Designing an antibody against SSV2p09

The target is the C-terminus of fuselloviral protein SSV2p09, from Saccharolobus solfataricus: MINEHYYEGLQDKYDLTLYVKAKDSYYPLVWIDITGSSWTEEQSKERYGESVYAILSAKVEVAIKHDVMGRVWFIHYNDTEDKLKCISALQILNLERQGKIKKDKFERDAKSEYYLIPVSMWKNLVELRVAIKGFYQSFKEYLTRVSGK

The starting Fv, numbered sequentially along each chain (H: heavy, L: light; target residues unprefixed): VH: DVQLQESGPSLVKPSQTLSLTCSVTGDFIFLTSWSWIRKFPGNRLEYMGYVAVFDFTFYNPSLKSRISITRDTSKNQYYLDLNSVTTEDTATYYCANSRGVYWGQGTLVTVSA VL: DIVLTQSPATLSVTPGNSVSLSCRASQSVSDLLHWYQQKSHESPRLLIKFASKLESGIPSRFSGSGSGTDFTLSINSVETEDFGMYFCQQLGGGLHTFGGGTKLEIK

Computed backbone of the complex, before any changes:
Amino acid sequence: MINEHYYEGLQDKYDLTLYVKAKDSYYPLVWIDITGSSWTEEQSKERYGESVYAILSAKVEVAIKHDVMGRVWFIHYNDTEDKLKCISALQILNLERQGKIKKDKFERDAKSEYYLIPVSMWKNLVELRVAIKGFYQSFKEYLTRVSGK
Amino acid sequence: DVQLQESGPSLVKPSQTLSLTCSVTGDFIFLTSWSWIRKFPGNRLEYMGYVAVFDFTFYNPSLKSRISITRDTSKNQYYLDLNSVTTEDTATYYCANSRGVYWGQGTLVTVSA
Amino acid sequence: DIVLTQSPATLSVTPGNSVSLSCRASQSVSDLLHWYQQKSHESPRLLIKFASKLESGIPSRFSGSGSGTDFTLSINSVETEDFGMYFCQQLGGGLHTFGGGTKLEIK
């Protein structure tokens, strides 16, 4: 049985929690954090050749601690494409492992580390929809096994 | 109580594939991450990799072309395949949840002609 | 690649005395560091999670401290059952690497 106390407090770390209803209970499926405007300052474009969006590394660390890296997603509005874009904590970590991004401090907030993620590395919102469908299917299979009488 | 148990051969010939199974009871594996770790003679631990939701995997770069970790959530089992083994792969192999709270008892695998 | 360097490699201690074991990371891992004990013929046992949090069922004589690159496991008043290997493990970036270990042995 999924222990809801294990996930207690996670809803306070992120902007949204999506739940699935099973009987009279709600089980957390994914956590979503909506980023503000891009860090599109001219200096960022000169350094990276494109705009970047910053994610507090602490928000990714929370996902590591709770083993929910593939269930935590970040969303921003992409002005150029006039679309919402997304990326999961797991995808951020994979990019870091590949050496494609690194944690850095930003001049405006020297106390916090951020992942500075170029716009081209963010994903179409379809990927979040596919992830949600996959988690829902896995959870439905779990409920069938638990109740399989 | 959560229990993990490794199973598979104790002796494998060089160049063959080492295949191990971890059977998990007392918990369901489908939403969390599950690891393989090995201990060499001389008490050095090496993290080999994990499998997570949607069958995402991470592999130690030193093993990346030789290792495969998969799972079967219907059997509540996950698996290690290590290709092209040499005598340097002789070790005690452990399965564990990625948080490190639950470990199997370990299985010694010897690679020898 | 993050390298964990544990020191000393071997530490001899008389039961009743206190010891400290060091784990140093080649780059910051924040507080994403675990400590394990492994006795002969046993599986690793989680002692300290996230640098300083004592795992359930572990005696309070064990404690952990540090953040970033320098981490310490402390054992107050070592008991005969505490002898064995001690490993640190970092989880920074979702990587899971181990240090080389410290052997705690009777003096």

All structures and outcomes here are computed predictions, untested by experiment.

1. H:Val53 rests on Phe135, and L:Asp31 forms a salt bridge with Lys65. With H:valine 53 to asparagine and L:aspartate 31 to glutamate, is the mutant better, worse or the same as its parent, the best design so far? Prediction: the same, so the parent stays. Both contacts survive, suggesting some latitude at each position.

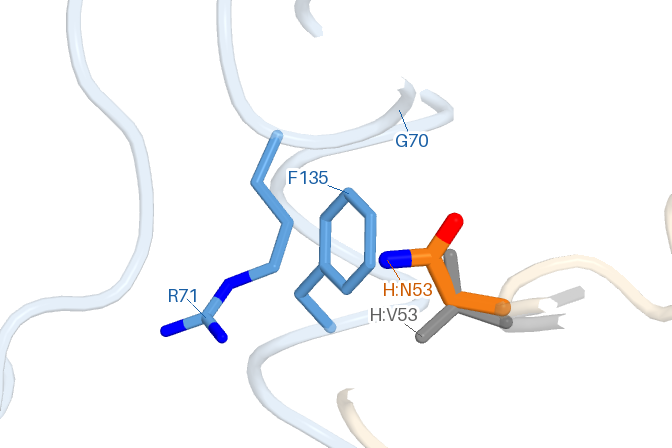
H:valine 53 to asparagine near Gly70, Arg71 and Phe135, with the old side chain gray, the new orange and the target blue. Only one of the repeated predictions is pictured each time, with dashes for its possible hydrogen bonds; only those that persist from model to model count as bonds in the text.

2. H:Thr32 grazes Asp67, and L:Gly94 grazes Ile64 and Leu93. Are H:threonine 32 to proline and L:glycine 94 to arginine likely to gain or lose affinity? Prediction: likely to lose a great deal. No reliable binding position emerges. Proline may distort its loop, or arginine may lack room.

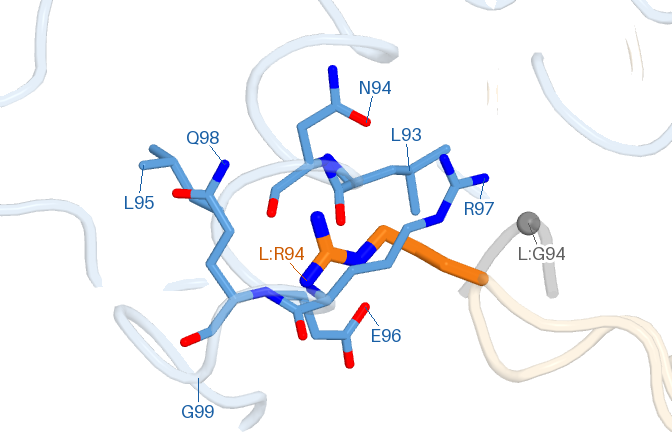
L:glycine 94 to arginine near Leu93, Glu96 and Arg97, overlaid on the parent's pose.

3. H:Phe56 lies against Leu90, while L:Gly93 brushes Ile64, Leu93 and Glu96. Are H:phenylalanine 56 to methionine and L:glycine 93 to valine expected to enhance or reduce affinity? Prediction: neither. Methionine keeps Leu90 and reaches Gly70 and Phe135, while valine only skims Glu96 and Lys103. A flexible hydrophobic chain apparently substitutes for the ring.

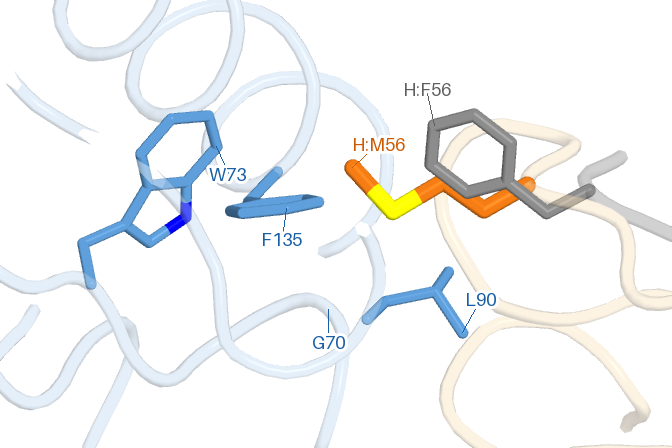
H:phenylalanine 56 to methionine near Gly70, Leu90 and Phe135.

4. H:Thr32 sits lightly on Asp67, and H:Phe56 on Leu90 more firmly. In what direction would H:threonine 32 to glycine and H:phenylalanine 56 to threonine move binding? Prediction: it stays put. Both contacts persist, so neither original side chain seems essential in this parent.

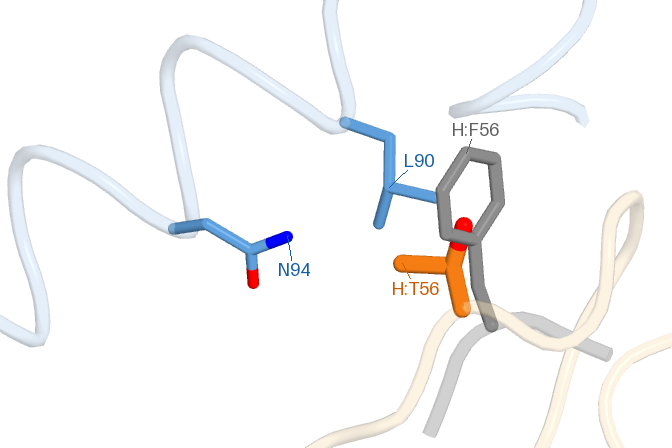
H:phenylalanine 56 to threonine near Leu90 and Asn94.

5. H:Thr32 only just reaches Asp67. Is binding lower or higher after H:threonine 32 to arginine alone? Prediction: lower. Arginine grazes Tyr6 and Asp67 without forming a salt bridge. Since glycine was tolerated, the site may suit small residues better than a long, charged one.

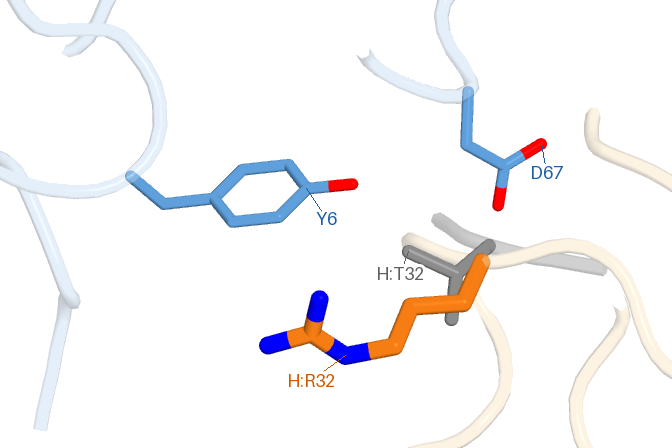
H:threonine 32 to arginine near Tyr6 and Asp67.

6. H:Phe28 covers Tyr142, Arg145 and Val146, while H:Ser98 has no consistent contact. With H:phenylalanine 28 to leucine and H:serine 98 to phenylalanine, does binding drop? Prediction: no, it climbs, and this mutant becomes the parent. Leucine keeps only Tyr142, but H:Phe98 nestles against Ile64, Asp67 and Met69. Covering that partly hydrophobic patch plausibly explains the gain, though the replacements came together.

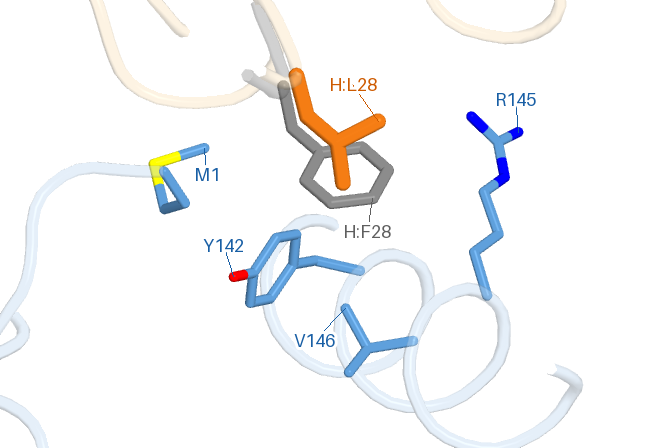
H:phenylalanine 28 to leucine near Tyr142, Arg145 and Val146.

7. H:Phe30 leans on Ser138 and Tyr142, and L:Leu32 on Glu61 and Lys65. Do H:phenylalanine 30 to tyrosine and L:leucine 32 to proline make binding better, worse or the same? Prediction: far worse. The model cannot place the antibody with confidence. Proline may disrupt the light-chain loop, although the added hydroxyl could also contribute.

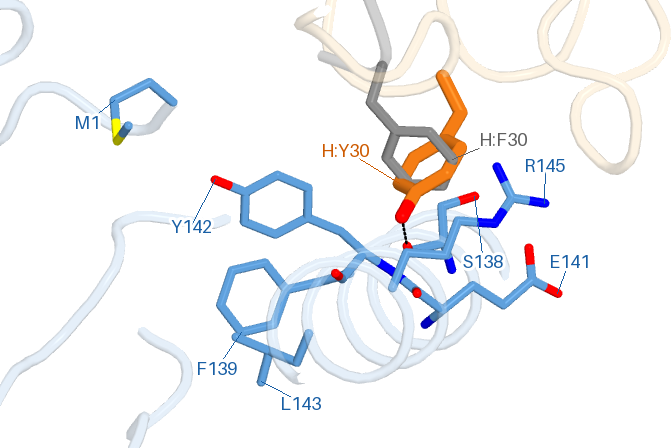
H:phenylalanine 30 to tyrosine near Ser138, Phe139 and Tyr142.

8. H:Arg99 lies along Tyr6 and hydrogen-bonds to the Lys65 backbone. Is H:arginine 99 to lysine likely to gain or lose affinity? Prediction: likely neither. Lysine gives up the hydrogen bond but touches Tyr6 and His66, so another long, positive side chain seems sufficient.

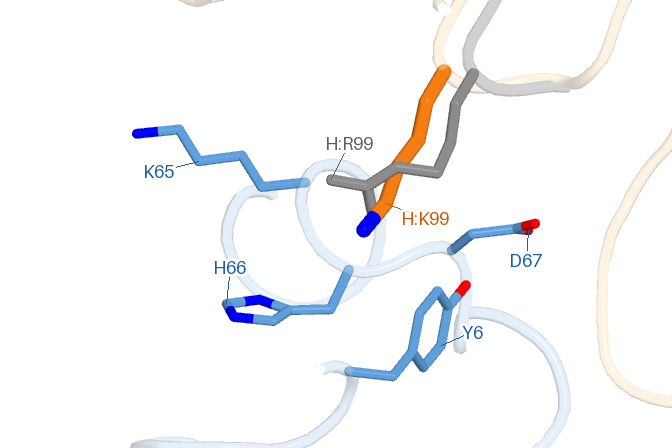
H:arginine 99 to lysine near Tyr6, Lys65 and His66.

9. L:Leu32 contacts Glu61 and Lys65, and L:Phe50 also meets Lys65. Are L:leucine 32 to alanine and L:phenylalanine 50 to methionine expected to enhance or reduce affinity? Prediction: strongly reduce it. Methionine still meets Lys65, but alanine loses steady contact, the antibody shifts, and the L:Ser30 hydrogen bond to Glu61 disappears. Leucine's bulk may brace this region.

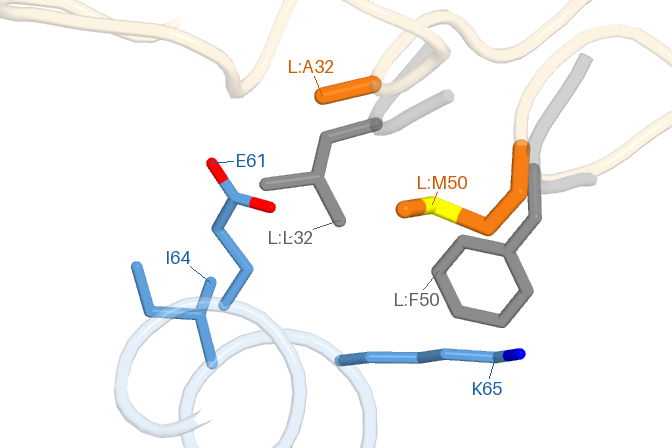
L:leucine 32 to alanine and L:phenylalanine 50 to methionine near Glu61, Ile64 and Lys65.

10. L:Phe50 rests on Lys65, while L:Leu95 has no stable contact in this parent. Which way would L:phenylalanine 50 to glutamate and L:leucine 95 to glutamine move binding? Prediction: upward, giving a new parent. Glutamate stays against Lys65, glutamine meets Arg97, and hydrogen bonds appear from the H:Leu31 backbone to Arg71 and from H:Tyr50 to Arg97. Polar residues probably suit these positive neighbours, though no new salt bridge appears and neither replacement is isolated.

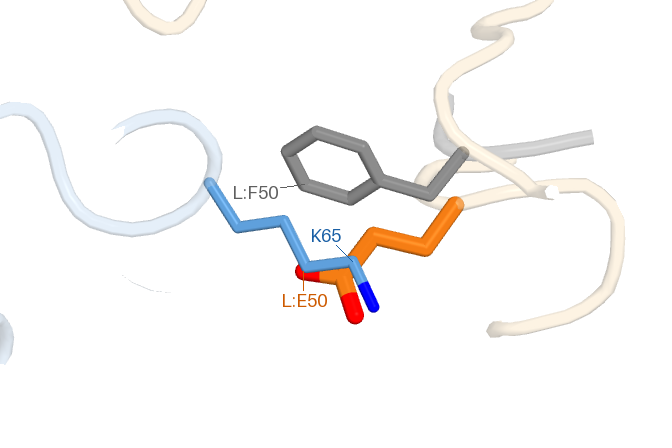
L:phenylalanine 50 to glutamate near Lys65.

11. H:Leu28 touches Tyr142. Is binding lower or higher after H:leucine 28 to phenylalanine, which restores the starting residue? Prediction: higher, and the replacement is kept. The partner is still Tyr142, so the contacts do not explain the gain, though a ring may fit better against tyrosine. This also points to H:Phe98 as the helpful replacement in mutant 6.

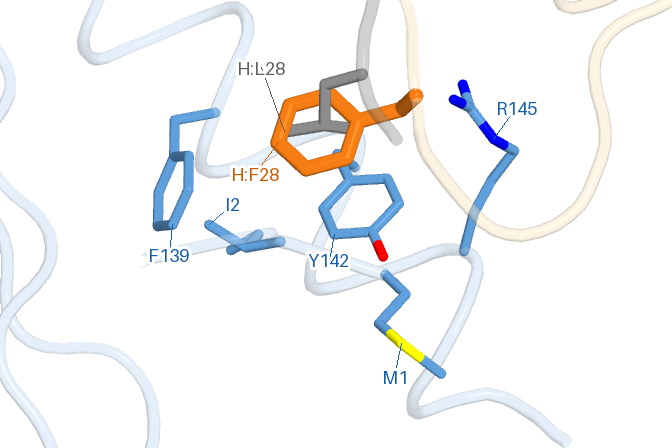
H:leucine 28 to phenylalanine near Phe139, Tyr142 and Arg145.

12. H:Phe56 now contacts Leu90 and Asn94, and L:Leu32 spans Glu61, Ile64 and Lys65. With H:phenylalanine 56 to leucine and L:leucine 32 to alanine, does binding drop? Prediction: yes, steeply. H:Leu56 keeps Leu90, but alanine again loses contact, as do L:Ser30 with Glu61 and L:Leu91 with Ile64. Given the earlier tolerance at H:56, alanine is the likelier cause.

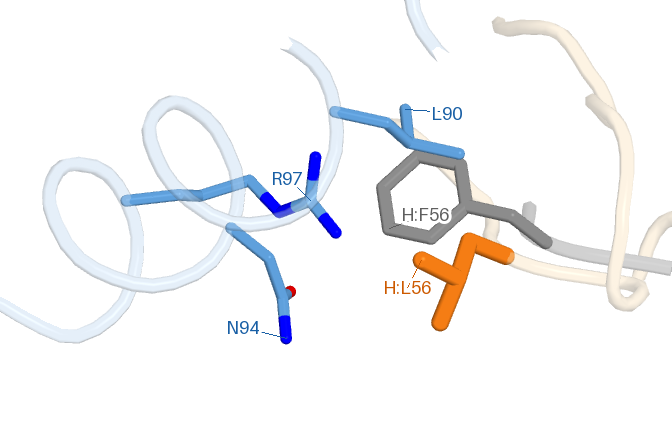
H:phenylalanine 56 to leucine near Leu90, Asn94 and Arg97.

13. H:Asp27 skims Met1, Asn3 and Tyr6, and L:Gly93 skims Ile64, Leu93 and Glu96. Do H:aspartate 27 to asparagine and L:glycine 93 to tyrosine leave binding better, worse or the same? Prediction: worse. Asparagine grazes only Met1, while tyrosine presses on Glu96 and Lys103. H:Leu31 loses Tyr27 and H:Arg99 loses its bond to the Tyr6 backbone, perhaps outweighing contacts gained elsewhere.

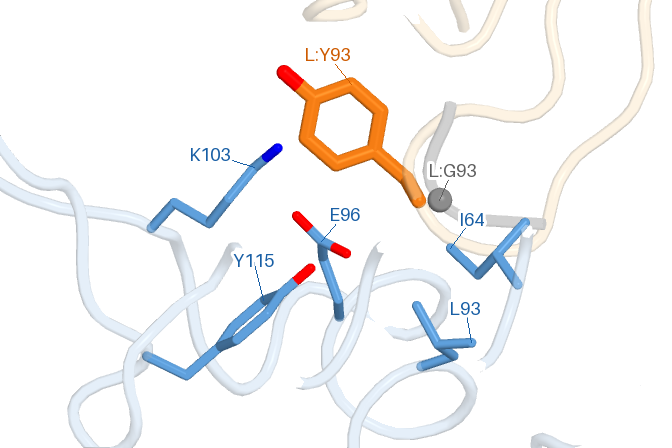
L:glycine 93 to tyrosine near Leu93, Glu96 and Lys103.

14. L:Gly93 makes only those faint contacts. Is L:glycine 93 to tyrosine by itself likely to gain or lose affinity? Prediction: likely to lose it. Tyrosine again meets Glu96 and Lys103, the same heavy-chain contacts vanish, and H:Leu31 also loses its bond to Arg71. Since valine was tolerated, the larger ring may be nudging the antibody out of position.

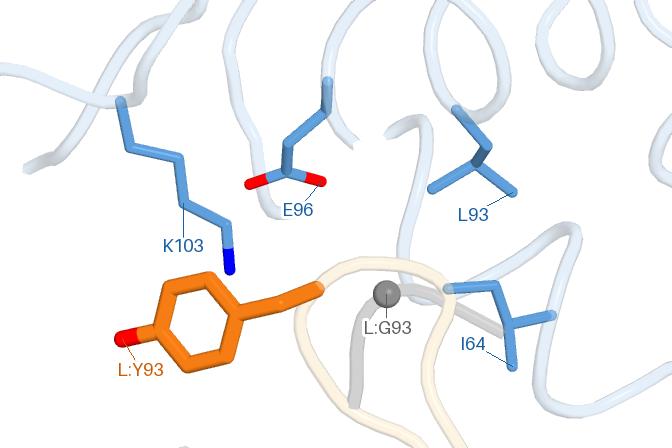
L:glycine 93 to tyrosine near Ile64, Glu96 and Lys103.

15. H:Gly26 brushes Met1, and H:Tyr50 lies on Met69. Are H:glycine 26 to leucine and H:tyrosine 50 to phenylalanine expected to enhance or reduce affinity? Prediction: reduce it. Phenylalanine keeps Met69, leucine finds no steady partner, and H:Leu31 loses Tyr27 and its bond to Arg71. Either glycine's flexibility or tyrosine's hydroxyl may be missed.

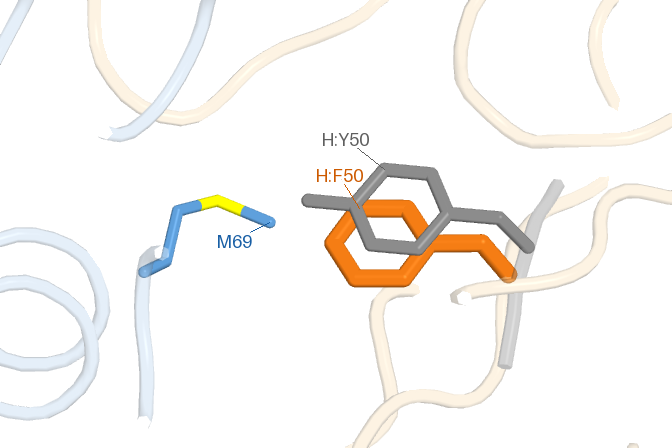
H:tyrosine 50 to phenylalanine near Met69.

16. H:Asp27 grazes Met1, Asn3 and Tyr6, while H:Phe30 covers Ser138, Phe139 and Tyr142. In what direction would H:aspartate 27 to phenylalanine and H:phenylalanine 30 to serine move binding? Prediction: upward, and both pass to the new parent. H:Phe27 settles on Asn3 and Tyr6, while serine just reaches Ser138. H:Phe28 gains Ser138, and H:Thr32 now rests on Tyr7 and Asp67. Relocating a ring may let the whole loop sit more snugly.

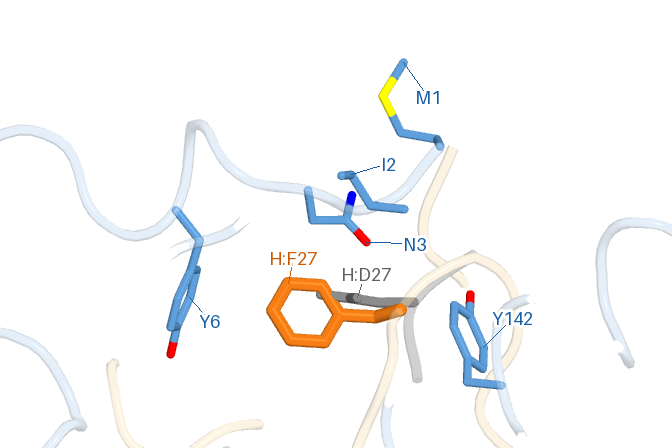
H:aspartate 27 to phenylalanine near Asn3, Tyr6 and Tyr142.

17. H:Leu31 sits among Tyr27, Arg71 and Phe135, and L:Gly93 brushes Ile64, Leu93 and Glu96. Is binding lower or higher after H:leucine 31 to glutamine and L:glycine 93 to serine? Prediction: essentially the same, so the parent stays. Glutamine keeps those contacts and adds hydrogen bonds to Tyr27, Ser138 and the Phe135 backbone, while serine bonds to Glu96. The new bonds may merely repay the cost of taking polar groups out of water.

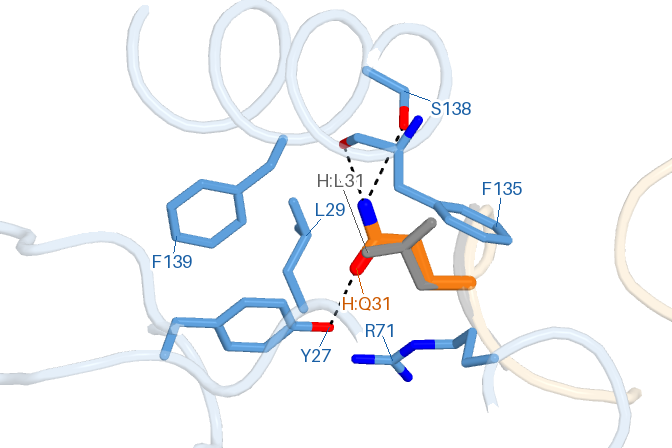
H:leucine 31 to glutamine near Tyr27, Arg71, Phe135 and Ser138.

The best design is mutant 16, predicted to bind far better than the start, with a confidently modelled interface. It carries H:Phe27, H:Ser30, H:Phe98, L:Glu50 and L:Gln95: VH: DVQLQESGPSLVKPSQTLSLTCSVTGFFISLTSWSWIRKFPGNRLEYMGYVAVFDFTFYNPSLKSRISITRDTSKNQYYLDLNSVTTEDTATYYCANFRGVYWGQGTLVTVSA VL: DIVLTQSPATLSVTPGNSVSLSCRASQSVSDLLHWYQQKSHESPRLLIKEASKLESGIPSRFSGSGSGTDFTLSINSVETEDFGMYFCQQLGGGQHTFGGGTKLEIK

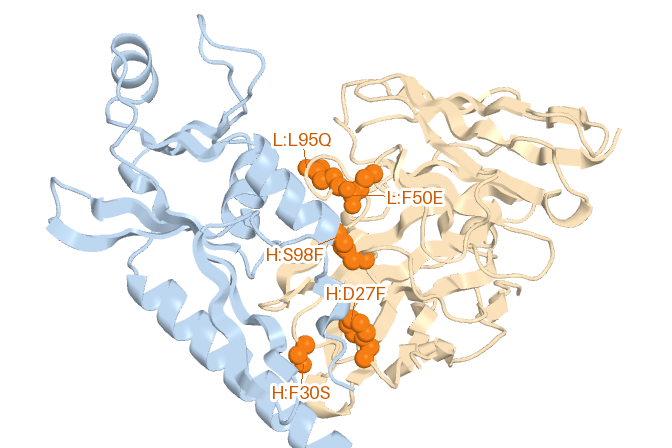
The final complex, with the target pale blue, the binder pale orange and side chains that differ from the start as orange spheres.

For this target, the predictions favor aromatic rings at H:98 against Ile64 and Met69, H:28 against Tyr142, and H:27 against Asn3 and Tyr6, the last paired with serine at H:30. They favor leucine at L:32 beside Glu61 and Lys65, acidic residues at L:31 and L:50 near Lys65, and glutamine at L:95 by Arg97. H:Ser33, never varied, hydrogen-bonds to Asp67. H:99 accepts arginine or lysine along Tyr6, and H:31, H:53 and H:56 appear tolerant.

The predictions argue against arginine at H:32, tyrosine at L:93, and alanine or proline at L:32, although L:32 was never changed alone. Also disfavored are H:Pro32 with L:Arg94, and H:Leu26 with H:Phe50. Extra contacts alone do not guarantee a predicted gain, especially when they displace others.